Designing a nanobody against the POTRA domain of FtsQ

How does a protein grip a surface where greasy and charged groups lie side by side? On the POTRA domain of the cell division protein FtsQ from Caulobacter vibrioides, a loop of glycine, leucine and tyrosine runs beside helices bearing lysine, arginine and aspartate. A binder has to cover the nonpolar parts without stranding the charges away from water.

The target sequence is: FRLKTVHIRGASATAQADILKASGLYLDQPTLGMDLADVRDRVQGVGWVKDAKVVRMLPDTVLIAVEER

The starting binder, a 118-residue nanobody, is: QVQLQESGGGLVQPGGSLRLSCIASGRTSSIAAIGWFRQVPGKERTFVSGISWNSGSTYYVNSVKGRFTISRDRAKNTVYLQMNSLKPEDTAVYYCAAADESGLFAYWGQGTQVTVSS

Co-folded model of the target and the binder:
Amino acid sequence: FRLKTVHIRGASATAQADILKASGLYLDQPTLGMDLADVRDRVQGVGWVKDAKVVRMLPDTVLIAVEER
Amino acid sequence: QVQLQESGGGLVQPGGSLRLSCIASGRTSSIAAIGWFRQVPGKERTFVSGISWNSGSTYYVNSVKGRFTISRDRAKNTVYLQMNSLKPEDTAVYYCAAADESGLFAYWGQGTQVTVSS
């Protein structure tokens, strides 16, 4: 179970890359052991992000939903 | 392809400092960000800090904010991680990683050991 796909909702296409960089997620990262709270905390640290939710979609996908300020 | 080479690890006492370097080579024009990750035995690699290659925007995990500073020298294709006020829990192998335009980290160095011990 390895990370292949990250879906980002609530942000423009150009802003999605900033969210992904802040998330610290990497290709082929083990998905079962991910600390989703840590990922959410990092995404919420982006200045224009008001709130974030992070959902694991096994075996290979993470969804990040953000609310802009 | 992108190749990454870390250096600067070592043994240091609590409260001490180290500076890690990451030199990128190969197809460096495709790099969108460089990040530092760390790994302790038996656990997955975890994000420490990142810097956007063109904009210079910086990102930090909360546990290192105020203690670690990431910076870049684009002319030398080099990223630095200045680590101050080191604690025993910072002990890990530190990896440099590169993200392409997607923002997902996919290219890795070999790692450098950092040990903080009295």

All structures here are computed, and the effect of each change is inferred from those predictions rather than measured. Residues are numbered sequentially along each chain, not by an antibody scheme.

In the starting model, the binder's CDR3 loop lays Leu104, Phe105 and Ala106 along the target loop from Gly24 to Leu27, while framework residues Phe37, Arg45 and Trp108 gather around target Tyr26. CDR1 and CDR2 meet the adjoining helix. Each design makes one change to the parent sequence, meaning the best one so far.

Tyr59→Glu, in CDR2, gives a much poorer predicted binder. The tyrosine rests against Ala22 on the target helix, and with glutamate the model finds no reliable placement for the nanobody. A carboxylate is probably a poor substitute for a ring against alanine's methyl group.

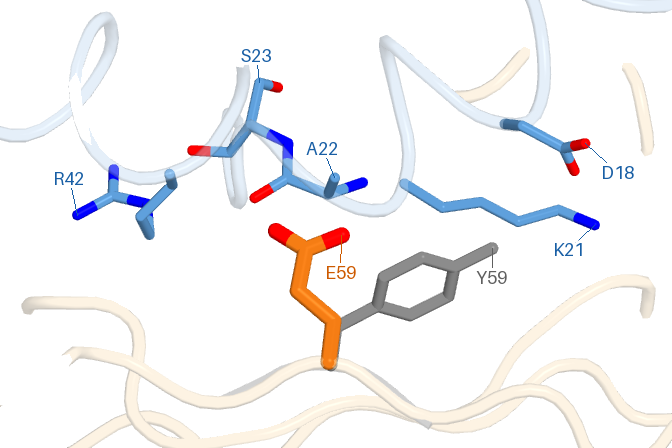
Tyr59→Glu overlaid on the parent pose, with the old side chain gray, the new one orange, and target residues including Lys21, Ala22 and Arg42 blue. Each close-up shows one of several predicted models, with close polar atoms joined by dashes; the description keeps to bonds found in a majority of the models.

Ser52→Gln, also in CDR2, is predicted to impair binding. The serine only grazes target Lys21, and the glutamine design has no dependable docked position. The longer side chain may be hard to fit beside the helix.

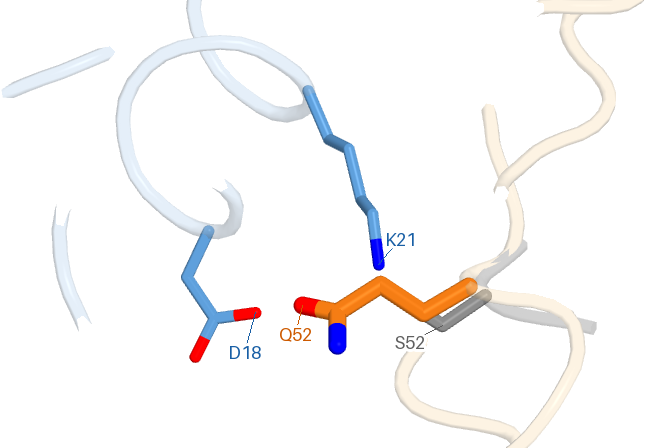
Ser52→Gln overlaid on the parent pose, with target Asp18 and Lys21.

With Tyr59→Asp, the design comes out far behind in the prediction. The ring that covers target Ala22 is gone, and the binding geometry becomes uncertain. Aspartate has glutamate's charge and even less nonpolar surface, so the same explanation may apply.

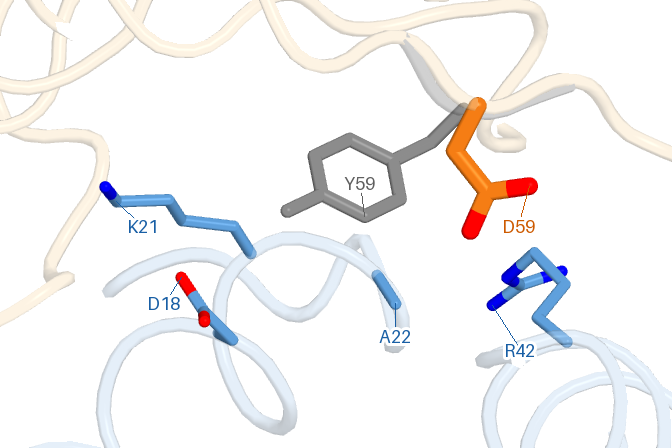
Tyr59→Asp on the parent pose, near target Asp18, Lys21, Ala22 and Arg42.

Phe105→Thr, in CDR3, underperforms badly in silico. Phenylalanine lies against target Gly24 and Tyr26, while its backbone hydrogen-bonds to the backbones of Leu25 and Leu27. Threonine could in principle make those bonds, yet no convincing complex forms, suggesting that the ring helps seat this segment.

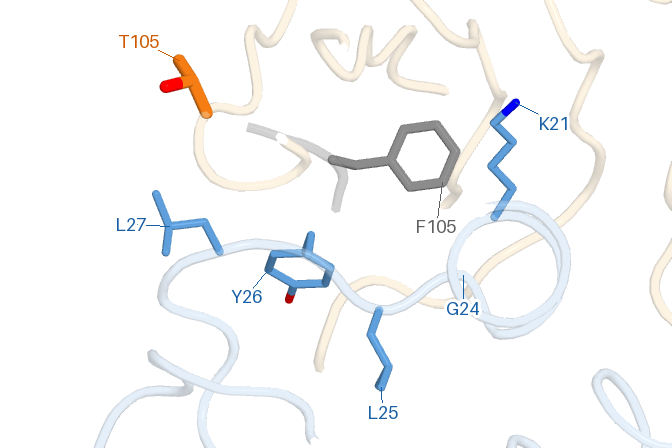
Phe105→Thr on the parent pose, beside target Gly24, Leu25, Tyr26 and Leu27.

Ser102→Tyr, in the same loop, is predicted to be very harmful. The serine sits at the fringe of the interface, just reaching target Ala17 and Leu20, and the tyrosine design cannot be placed with confidence. Such faint contacts do not explain so large an effect.

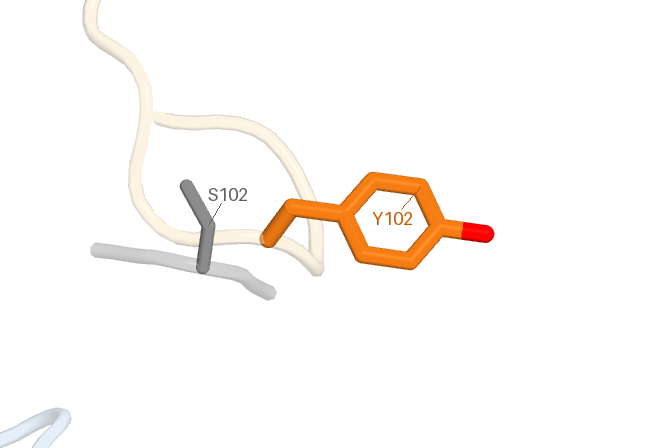
Ser102→Tyr on the parent pose, with no target residue close enough to draw.

Ala106→Ser is predicted to be harmless, with no clear gain. Both side chains touch target Leu27, although binder Leu104 loses its own contact with that residue. This CDR3 position seems to tolerate a small hydroxyl group, but the parent sequence keeps alanine.

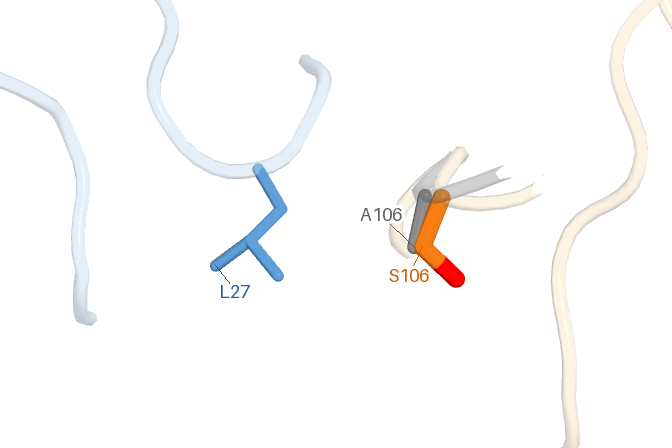
Ala106→Ser beside target Leu27.

Leu104→Asp makes a far poorer predicted binder. The leucine nestles among target Leu20, Leu25, Tyr26 and Leu27, whereas aspartate leaves the docking unresolved. Burying a charge in this hydrophobic patch would likely strip away its water with little in return.

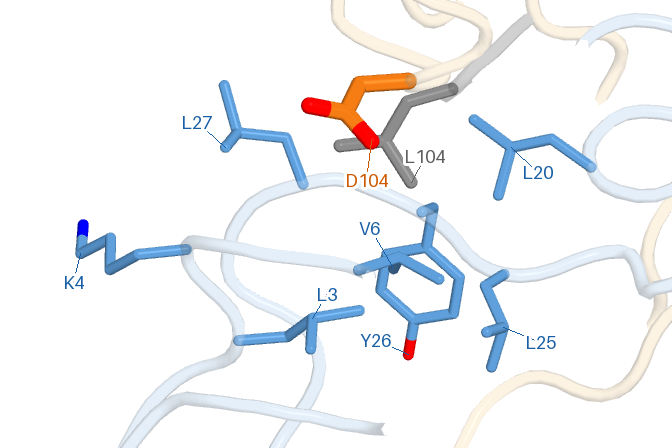
Leu104→Asp on the parent pose, among target residues including Leu20, Leu25, Tyr26 and Leu27.

Phe105→Leu falls far behind in the prediction. With the ring removed from target Gly24 and Tyr26, no trustworthy arrangement emerges. Leucine is hydrophobic too, so shape may matter: a flat ring can lie close over glycine, which has no side chain in the way.

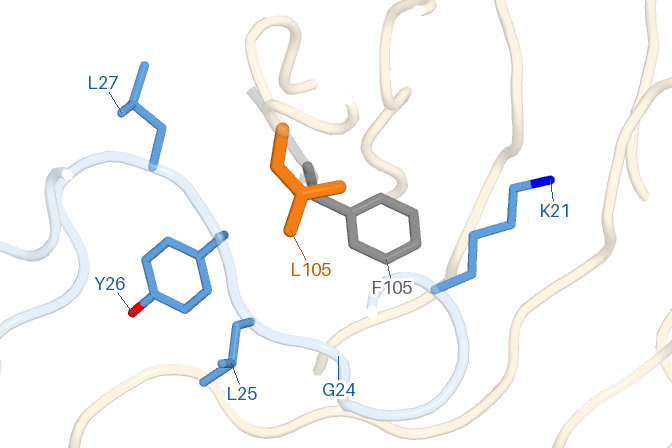
Phe105→Leu on the parent pose, facing target Lys21 and Gly24 through Leu27.

Ser52→Arg is predicted to impair binding severely. A small residue at the edge of target Lys21 becomes a long, positive one, and the model cannot settle on a complex. Crowding would fit both this result and the glutamine one, with repulsion from the lysine perhaps adding to the cost.

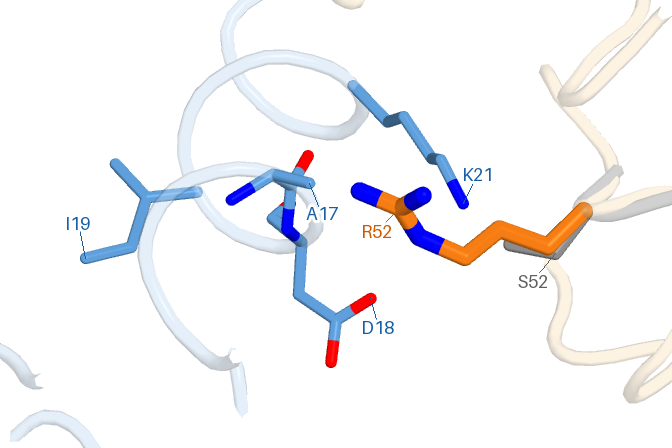
Ser52→Arg on the parent pose, near target Ala17, Asp18, Ile19 and Lys21.

The Phe105→Ile design underperforms by a wide margin in silico. A branched aliphatic group replaces the ring on target Gly24 and Tyr26, and the nanobody's position becomes unreliable. Greasiness alone again appears insufficient.

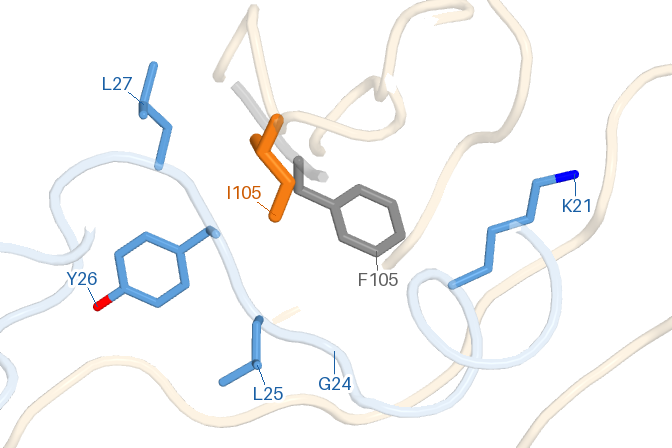
Phe105→Ile on the parent pose, along target Gly24 through Leu27.

Ala106→Leu yields a poorer predicted binder. Alanine contacts target Leu27, but the leucine design has no well-defined binding mode. Since serine is tolerated, the trouble may be the bulk of leucine's forked end.

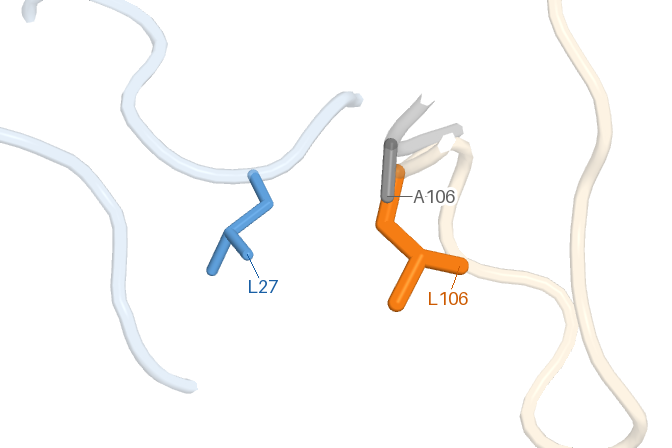
Ala106→Leu next to target Leu27.

Phe105→Glu is predicted to be strongly harmful. It trades aromatic packing on target Gly24 and Tyr26 for a flexible acid, and no credible pose results. Polar, aliphatic and charged replacements all fare badly, which points to the ring itself.

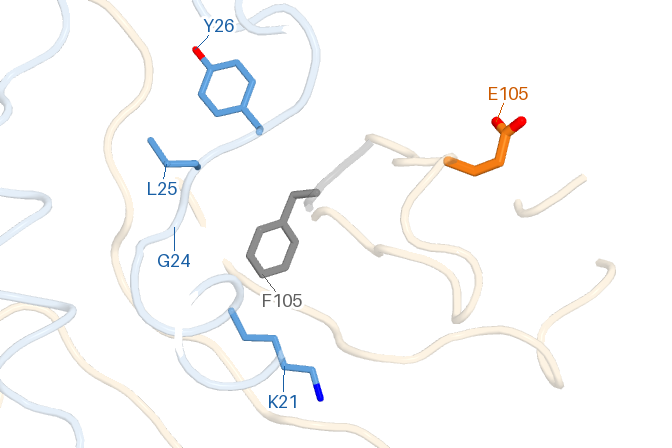
Phe105→Glu on the parent pose, with target Lys21, Gly24, Leu25 and Tyr26.

Tyr59→Arg comes out far behind in the prediction. Without the tyrosine on target Ala22, the docking is again doubtful. Both signs of charge do poorly here, so loss of the tyrosine is the likelier common cause.

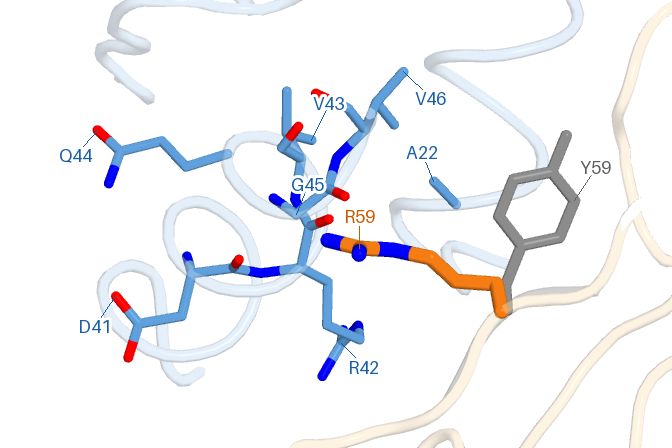
Tyr59→Arg on the parent pose, near target residues including Ala22, Arg42 and Val46.

Glu101→Ile, in CDR3, is predicted to improve binding. Either residue only skims target Ala17. Elsewhere, binder Tyr59 gains contact with target Lys21, and binder Glu44 loses contact with target Pro30. The direct contacts do not explain the gain, though shedding a charge or adding a branched residue might favor the loop's bound shape. Ile101 joins the parent sequence.

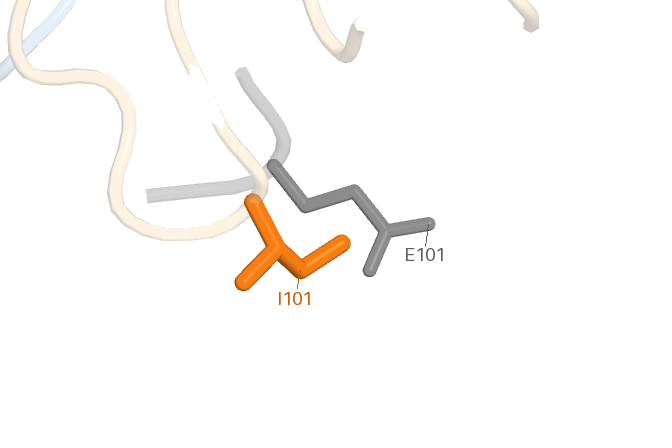
Glu101→Ile, with no target residue near enough to draw.

Ser102→Met comes out about level with the new parent sequence in the prediction. Serine's marginal contacts with target Ala17 and Leu20 give way to no consistent contact. Binder Glu44 and Leu104 pick up target Pro30 and Leu3, respectively, while binder Ser52 loses a hydrogen bond that the parent makes to target Lys21. These shifts may cancel, and the change is not kept. Methionine's flexibility may explain why it is tolerated where tyrosine is not, although their parents differ.

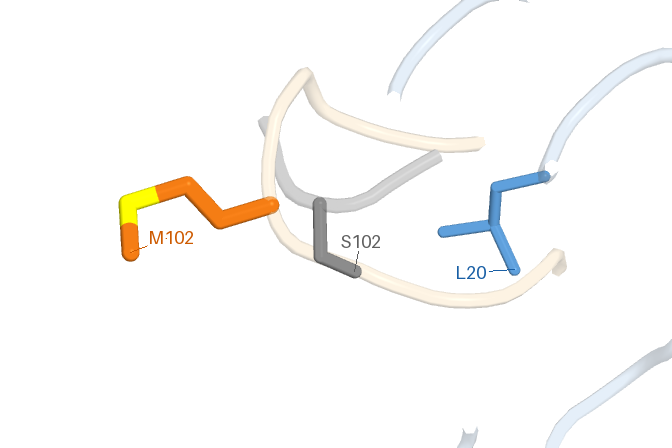
Ser102→Met near target Leu20.

Tyr59→Arg, now alongside Ile101, underperforms in silico. In this parent sequence, tyrosine hydrogen-bonds to target Asp18 and leans on Lys21 and Ala22. Arginine keeps Ala22 and reaches Val46 but gives up the other two, while binder Glu44 regains target Pro30. Tyrosine's combination of ring and hydroxyl seems better matched to the helix, and it stays.

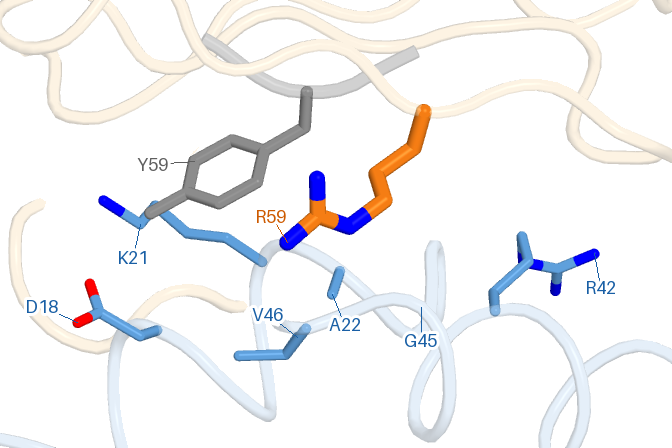
Tyr59→Arg among target residues including Asp18, Lys21, Ala22 and Val46.

Ala106→Met gives a better predicted binder. Target Leu27 remains the partner. Binder Glu44 recovers target Pro30, and binder Ser52 gains packing against target Lys21 as Tyr59 loses it. Unbranched and flexible, methionine may fit around Leu27 in a way leucine cannot, though leucine was tried without Ile101. Met106 is carried forward.

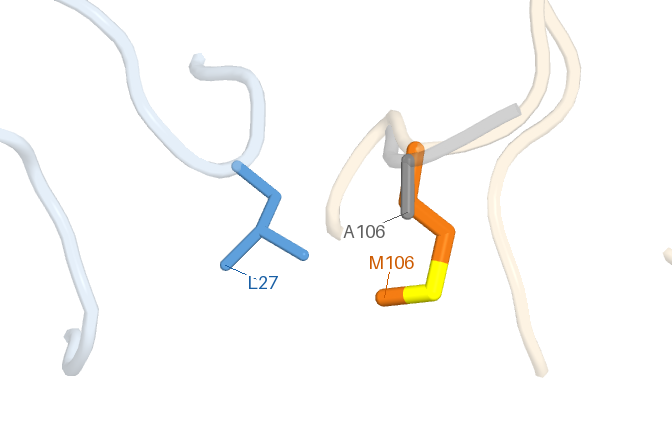
Ala106→Met alongside target Leu27.

Ala32→Ser, in CDR1, outperforms the parent sequence by a large margin in silico. Alanine hardly reaches target Lys21, whereas serine sits against it. A small hydroxyl group may suit the surroundings of lysine's charged tip, although no hydrogen bond between them is identified. Ser32 enters the parent sequence.

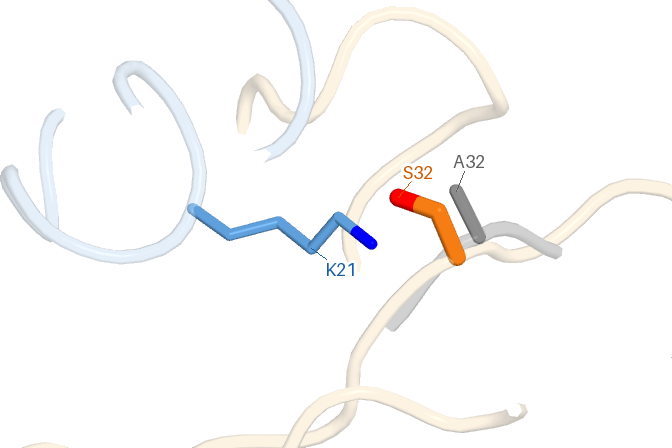
Ala32→Ser beside target Lys21.

Ser32→Arg is predicted to impair binding greatly. Contact with target Lys21 dwindles to a graze, and binder Arg45 loses a backbone hydrogen bond to target Tyr26. A bulky positive group next to lysine plausibly nudges the nanobody out of position, so serine stays.

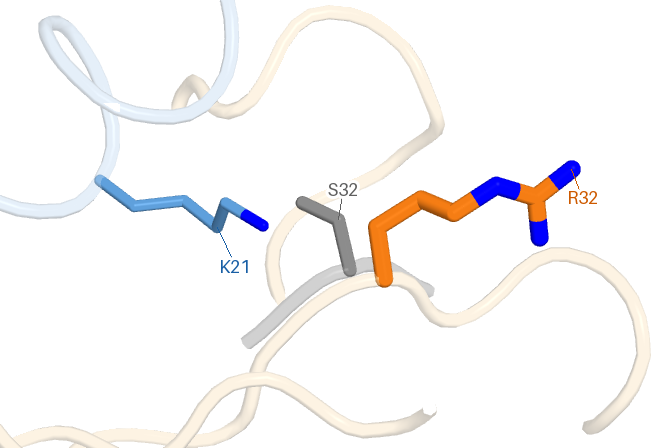
Ser32→Arg beside target Lys21.

The best design overall combines Ala32→Ser, Glu101→Ile and Ala106→Met. It is a far better predicted binder than the start, and its interface is modelled with confidence.

Its sequence is: QVQLQESGGGLVQPGGSLRLSCIASGRTSSISAIGWFRQVPGKERTFVSGISWNSGSTYYVNSVKGRFTISRDRAKNTVYLQMNSLKPEDTAVYYCAAADISGLFMYWGQGTQVTVSS

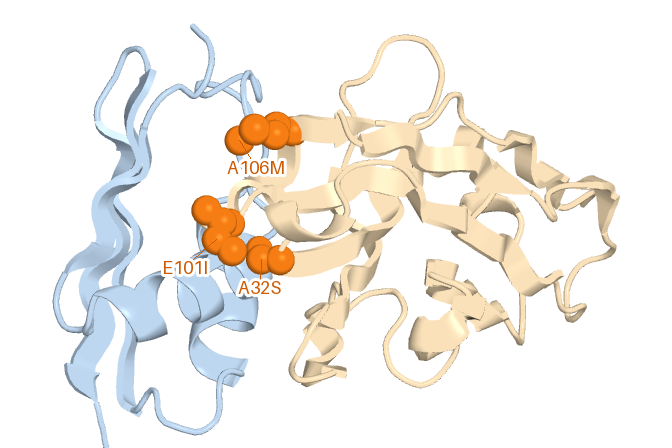
The final complex, with the target pale blue, the binder pale orange, and the changed side chains Ser32, Ile101 and Met106 as orange spheres.

Against this target, the predictions favor a hydrophobic CDR3 laid along the Gly24 to Leu27 loop. Binder Leu104 fills the leucine-rich patch, Phe105 supplies a flat ring and backbone hydrogen bonds, and flexible Met106 meets target Leu27. Isoleucine is preferred to glutamate at binder position 101, for reasons that remain unclear. The framework, never varied here, surrounds target Tyr26 with Phe37, Arg45 and Trp108, sets Phe47 against target Gly24 and Arg42, and hydrogen-bonds through Asn62 to target Asp41.

At the helix, the predictions favor small polar side chains around target Lys21, with binder Ser32 touching it and Ser52 hydrogen-bonding to it, and a tyrosine at binder position 59 over target Ala22. On the binder, they argue against arginine at 32, long side chains at 52, either charge at 59, tyrosine at 102, an acid at 104, leucine at 106, and giving up the aromatic ring at 105.